# Nanobody variants against a bacterial anti-sigma factor antagonist

Target, a bacterial anti-sigma factor antagonist: MRNSLKGVRMEVIEKKQDGICILTLSGRLDANSSEEFREKILQIIEDGAKKVILDCENLNYISSAGLRVVLEATKEIKRHEGKIMLCALQDYIKEVFEVAKFDAFLPIGGSVEGALKEF

Starting nanobody, numbered sequentially along the chain: ELQLVESGGGLVQAGGSLTVSCAASGFTFESFVDHWSRQAPGKERELVATINEDGFTFYADTVKGRFTISRDNAKNTLYLQMNSLKPEDTAMYYCARVRIDPFVSKYWGQGTQVTVSG

Co-folded model of the target and the binder:
């Protein structure tokens, strides 16, 4: 793992299971990585994905730019009658969502396995 | 000293419009989310609308299409334009600023009362 935070790209691994698109986020969702993630997740929704899980176990940081992308994707998938769930948030990132009140708009689960059962 | 001061609340008839304002002072952090929340008597405070430092907005379903959140960065003032008001919009309206980086923290105003009569 690189020790420098500057220039570190967030990695996104996509897989599908039982009609559900699972995106595993690793690293930092910040101003440097947010636009690339935005393009990817909005394209997945445009391509017809209606059931998306963001697996955040290895997501170490989220900025306000990253929060915007998650919220934008939530609005977009709702227009397509779909749903995004976040799961496995590390405690400090979960606190960011709760203090900012975004947990009111975003279903948050404990694990990918639990989230799969809720679709 | 960090302050958020709401103003512009009042009594308005159903179907009417009202804009509430929130003057922000003393804030220096660049990564934040602003929001309006409201609390009716006997109810929990609920989120109404959010706007981040870049101007991206999100609305609760109950106000979508009727309310508009905005911010004038030159005046450090957050606004909530409320149209097509209903009696159920009656509440104390609070602005808040949430710092995201480097630590999450939240600052509230004291609130401004909006009362919608039928």
């Amino acid at each position: 793992m690189r020790n420098s935070l500057k220039g570190v790209r967030m990695e996104v691994i996509e897989k599908k299971q039982d009609g559900i698109c699972i995106l595993t986020l690793s690293g930092r969702l910040d101003a440097n990585s947010s636009e690339e993630f935005r393009e990817k997740i909005l394209q997945i929704i445009e391509d017809g994905a209606k059931k998306v899980i963001l697996d955040c176990e290895n997501l170490n940081y989220i900025s306000s730019a990253g929060l915007r992308v998650v919220l934008e994707a939530t609005k977009e998938i709702k227009r397509h009658e779909g749903k995004i769930m976040l799961c496995a948030l590390q405690d400090y990132i979960k606190e960011v969502f709760e203090v900012a009140k975004f947990d009111a708009f975003l279903p948050i689960g404990g694990s990918v396995e639990g989230a799969l059962k809720e679709f | 000293e960090l302050q958020l001061v709401e103003s512009g609340g009042g009594l308005v008839q159903a179907g009417g419009s009202l804009t509430v304002s929130c003057a922000a002072s003393g804030f220096t952090f660049e990564s934040f989310v602003d929001h309006w929340s409201r609390q009716a008597p006997g109810k929990e405070r609920e989120l109404v609308a959010t706007i981040n430092e870049d101007g991206f907005t999100f609305y609760a379903d109950t106000v979508k299409g009727r309310f508009t959140i905005s911010r004038d960065n030159a005046k450090n003032t957050l606004y909530l334009q409320m149209n097509s008001l209903k009696p159920e919009d009656t509440a104390m309206y609070y602005c808040a600023r949430v710092r995201i980086d480097p630590f999450v923290s939240k600052y509230w105003g004291q609130g401004t009362q909006v009362t919608v009569s039928g």

All structures and outcomes here are computed predictions, untested by experiment.

## 1. F58W

In the starting binder, F58 in CDR2 rests against target L71, K75 and F105. Swapping it for tryptophan is predicted to weaken binding sharply, so the starting design remains the current lead. The variant cannot be placed reliably on the target, possibly because the double ring is too large for this helical surface.

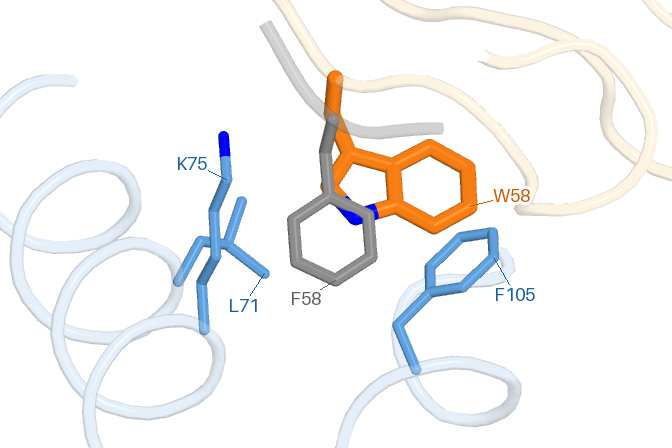
F58W beside target L71, K75 and F105, with the old side chain gray, the new one orange and target residues blue. In every panel, a dashed line is a polar contact in that particular model; some don't hold up in repeat predictions, and the text doesn't count them.

## 2. D101E

Binder D101 in CDR3 hydrogen-bonds to target Y61. With glutamate here, predicted affinity rises, and this design becomes the current lead. E101 keeps the hydrogen bond and also lies against target Y61 and S63. The extra methylene probably lets the acid settle more fully onto this loop.

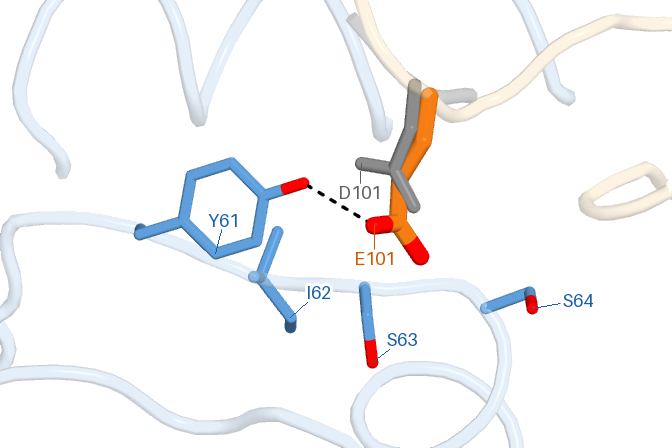
D101E with target Y61, I62, S63 and S64.

## 3. T57Y

Tyrosine replaces binder T57, a CDR2 residue that only grazes target K75 in the current lead. The modelled interface deteriorates, and threonine stays. Y57 hydrogen-bonds to K75 through its backbone, which requires no aromatic ring. The contacts do not explain the loss.

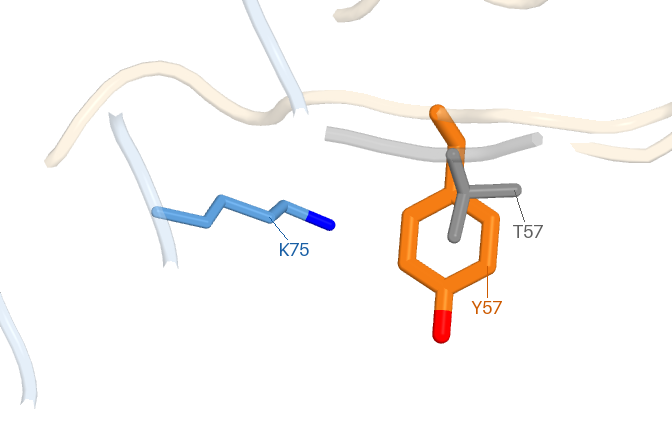
T57Y next to target K75.

## 4. E101Y

This swap puts tyrosine in place of binder E101, which hydrogen-bonds to target Y61 and touches S63. Predicted affinity falls steeply, and the current lead stands. No dependable binding arrangement emerges, suggesting that a rigid, neutral ring cannot stand in for the flexible acid.

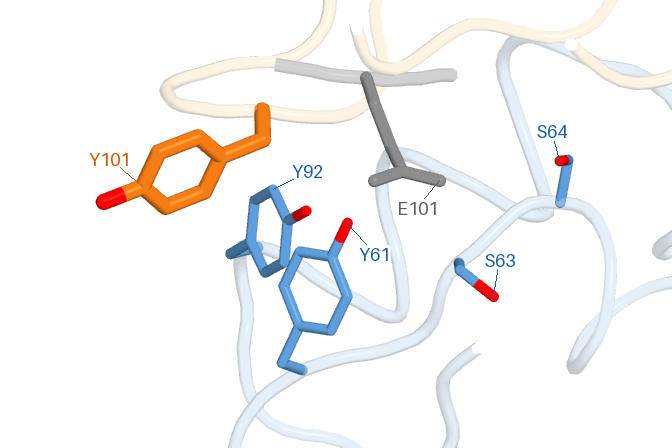
E101Y among target Y61, S63, S64 and Y92.

## 5. H35W

Binder H35 in CDR1 makes faint contact with target A100 and K101. When it becomes tryptophan, the modelled interaction gets weaker, so the swap is dropped. W35 does sit more firmly against both residues, but accommodating its bulk may cost more than the closer contact returns.

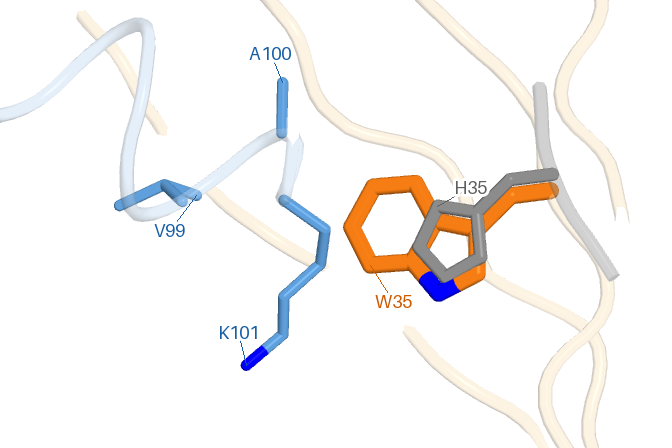
H35W near target V99, A100 and K101.

## 6. I100L

Binder I100 in CDR3, which lies against target S64 and V96, changes to its isomer leucine. Predicted affinity decreases greatly, and isoleucine is retained. The modelled complex is too uncertain to read contacts from. Since size and hydrophobicity hardly change, the position of the side-chain branch likely matters, either for fit or for loop shape.

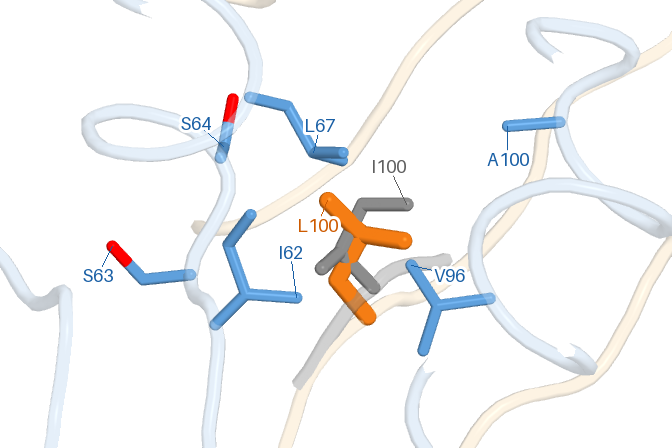
I100L with target I62, S63, S64, L67, V96 and A100.

## 7. F32L

Leucine takes the place of binder F32, a CDR1 residue that just brushes target S64. The modelled interface deteriorates severely, leaving the current lead in place. The design has no well-defined position on the target. With so little direct contact to lose, the ring may instead matter for supporting the binder's own loops.

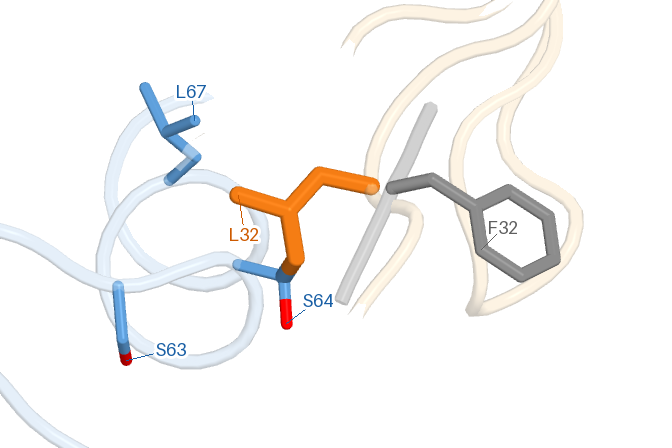
F32L near target S63, S64 and L67.

## 8. V98I

Binder V98 in CDR3 sits against target V99 and A100. Enlarging it to isoleucine leaves predicted affinity essentially unchanged, and the current lead keeps valine. I98 touches the same pair, while binder H35 gains contact with target K101. The site seems to have room for the added carbon without rewarding it.

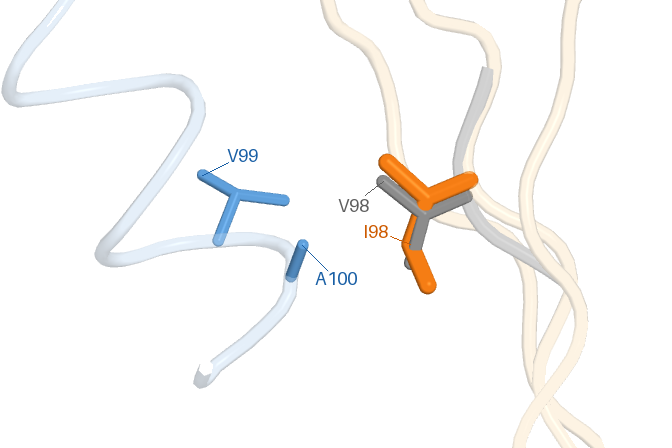
V98I beside target V99 and A100.

## 9. E101R

Arginine reverses the charge of binder E101, the partner of target Y61 and S63. The swap is predicted to weaken binding greatly and is set aside. No trustworthy placement is found. Length or positive charge could be responsible, the latter perhaps because target R28 is nearby.

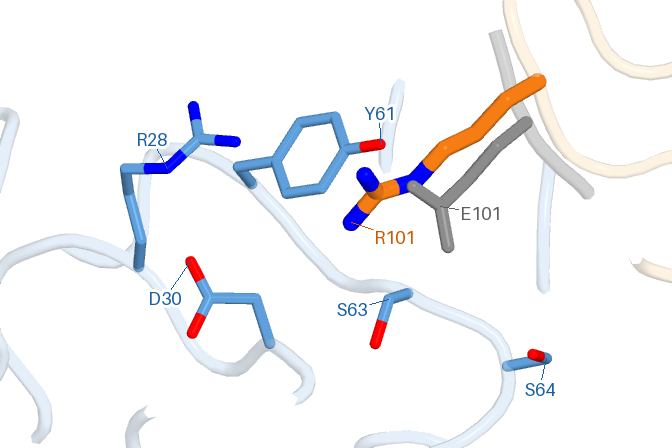
E101R laid onto the earlier design's pose, with target R28, D30, Y61, S63 and S64.

## 10. V33A

Binder V33 in CDR1, which touches target F102, is trimmed to alanine. Predicted affinity falls, so valine remains. A33 has no consistent target contact. Binder F32 now leans on target S64, L67 and A100, but binder S31 loses its hydrogen bond to S64 and binder E101 loses hold of target Y61. Removing one small hydrophobic support appears to shift the surrounding interface.

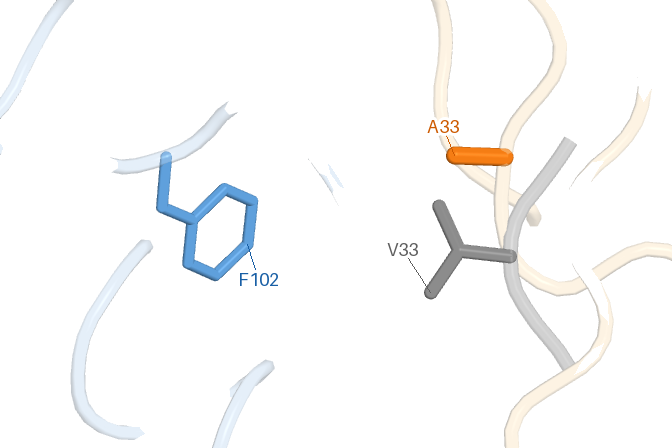
V33A next to target F102.

## 11. I100M

This design places methionine at binder I100, which contacts target S64 and V96. The modelled interaction gets weaker, and the swap is not kept. M100 retains S64 but loses V96. The hydrogen bond from binder S31 to target S64 also goes, as does the contact of binder E101 with target S63. Together with leucine, this points to a preference for isoleucine's branch near the backbone.

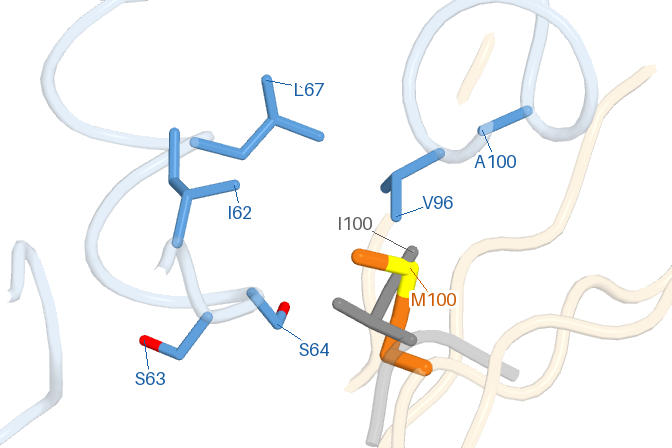
I100M with target I62, S63, S64, L67, V96 and A100.

## 12. E53D

Binder E53 in CDR2 hydrogen-bonds to target S64. Shortening it to aspartate is predicted to strengthen binding, and the current lead now carries E53D+D101E. D53 preserves the hydrogen bond, and binder T50 gains contact with target F105. The shorter acid may give up less flexibility on binding, or let CDR2 sit closer.

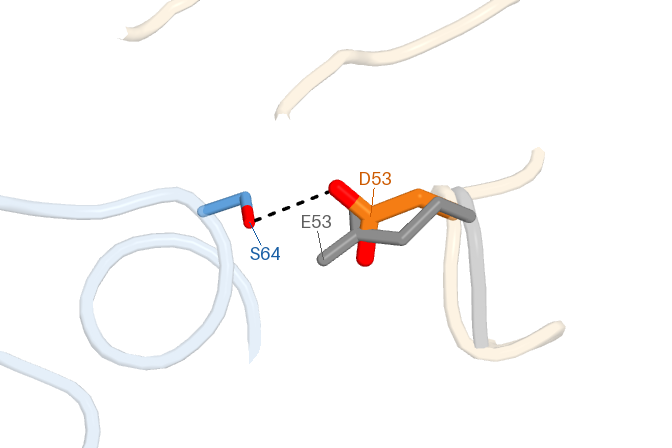
E53D beside target S64.

## 13. S31Y

Tyrosine replaces binder S31 in CDR1, another hydrogen-bond partner of target S64. Predicted affinity decreases, and serine stays. Y31 rests on S64 without the hydrogen bond. Binder T50 loses target F105, while binder I100 loses both a contact with target S63 and a backbone hydrogen bond to target Y92. The large ring plausibly nudges the binder out of position.

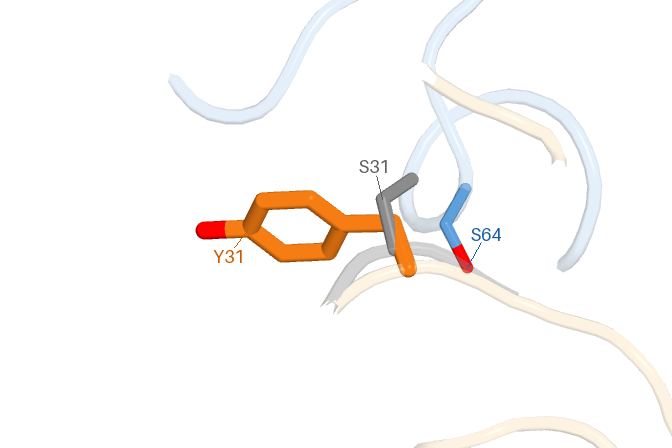
S31Y next to target S64.

## 14. F32I

Binder F32, still in only marginal contact with target S64, becomes isoleucine. The modelled interaction gets much weaker, so phenylalanine is kept. As with leucine, the binding geometry is unresolved. Both results suggest that hydrophobicity alone is insufficient here and that the ring's size or flatness matters.

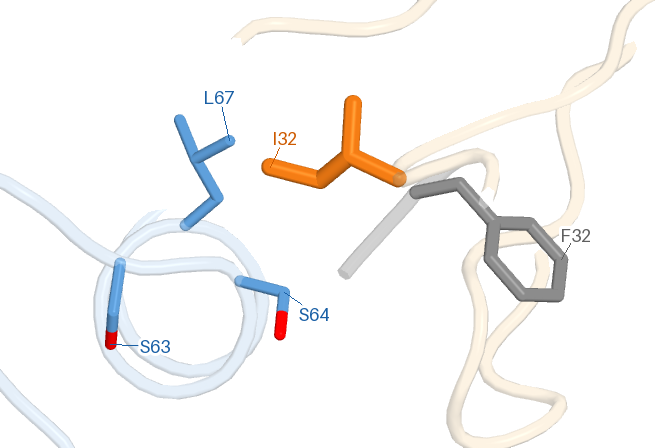
F32I near target S63, S64 and L67.

## 15. V104F

Binder V104 in CDR3 nestles against E95, V96 and V99 on a target helix. With phenylalanine in its place, predicted affinity falls sharply and the current lead is unchanged. The variant yields no reliable complex. A ring probably crowds a space that valine already fills.

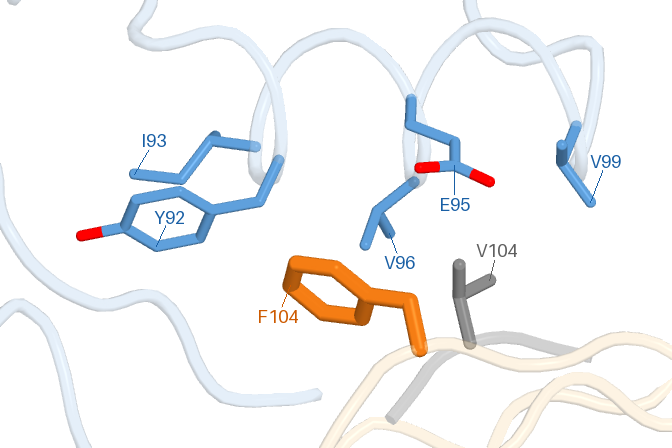
V104F with target Y92, I93, E95, V96 and V99.

## 16. S31T

Threonine adds a methyl group to binder S31, which hydrogen-bonds to target S64. The modelled interface deteriorates, and the swap is discarded. Despite keeping a hydroxyl, T31 only skims S64. The methyl may disturb the geometry of the hydrogen bond, which tyrosine also loses.

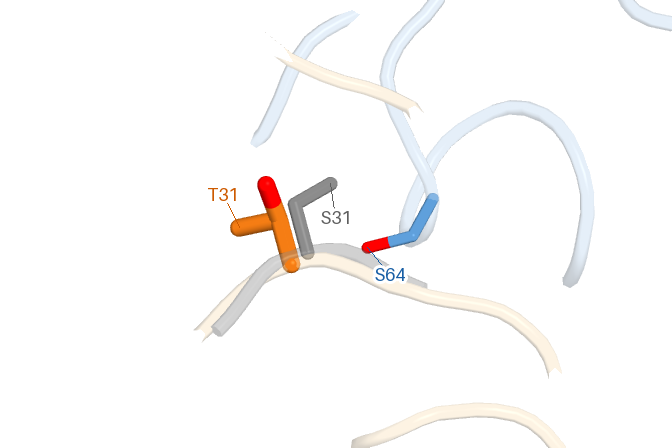
S31T beside target S64.

## 17. F58L

Leucine replaces binder F58, which in the current lead touches target L71, T74, K75 and F105. Predicted affinity increases greatly, and the swap is carried forward. L58 keeps L71, K75 and F105 but leaves T74. Elsewhere, binder V104 gains target Y92 and binder I100 loses target S63. Given the tryptophan result, a smaller hydrophobic side chain likely relieves crowding and lets the binder seat better.

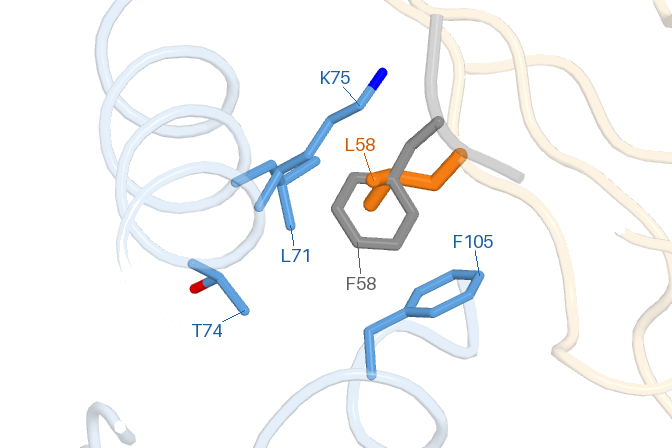
F58L with target L71, T74, K75 and F105.

## What the predictions favor

The best design overall is E53D+F58L+D101E. Its predicted affinity is far above that of the starting nanobody, and its interface is modelled with confidence.

Final sequence: ELQLVESGGGLVQAGGSLTVSCAASGFTFESFVDHWSRQAPGKERELVATINDDGFTLYADTVKGRFTISRDNAKNTLYLQMNSLKPEDTAMYYCARVRIEPFVSKYWGQGTQVTVSG

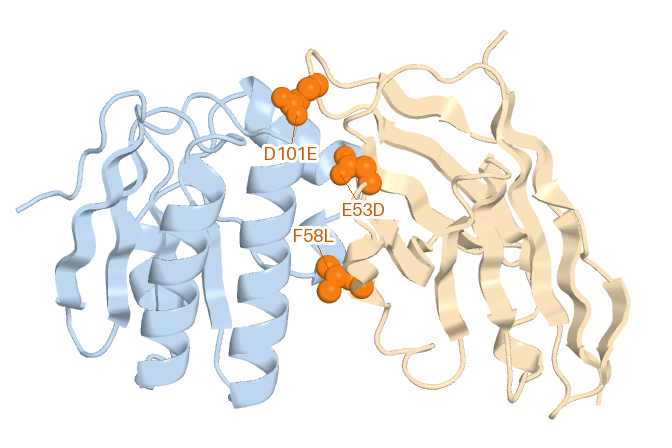
The final complex, with the target pale blue, the binder pale orange and the side chains changed by E53D+F58L+D101E as orange spheres.

On the target's helices, the predictions favor closely fitted hydrophobic side chains. Leucine at binder position 58 meets target L71, K75 and F105, and binder V33 covers target F102. In CDR3, they favor isoleucine at 100 against target L67 and V96, compact valine at 104, and valine or isoleucine at 98.

Around target Y61, S63 and S64, they favor polar groups of a particular reach: binder serine at 31, aspartate at 53 and glutamate at 101. The final model also has binder L47, T50, F56 and K106 against the target, with salt bridges from binder D54 to target R68 and binder D61 to target K78, though no swap tests these positions.

The predictions argue against adding aromatic bulk at binder positions 31, 35, 57, 58, 101 and 104, placing arginine at 101, or trimming V33. They also favor keeping binder F32 despite its slight target contact, and disfavor even such conservative swaps as S31T and I100L.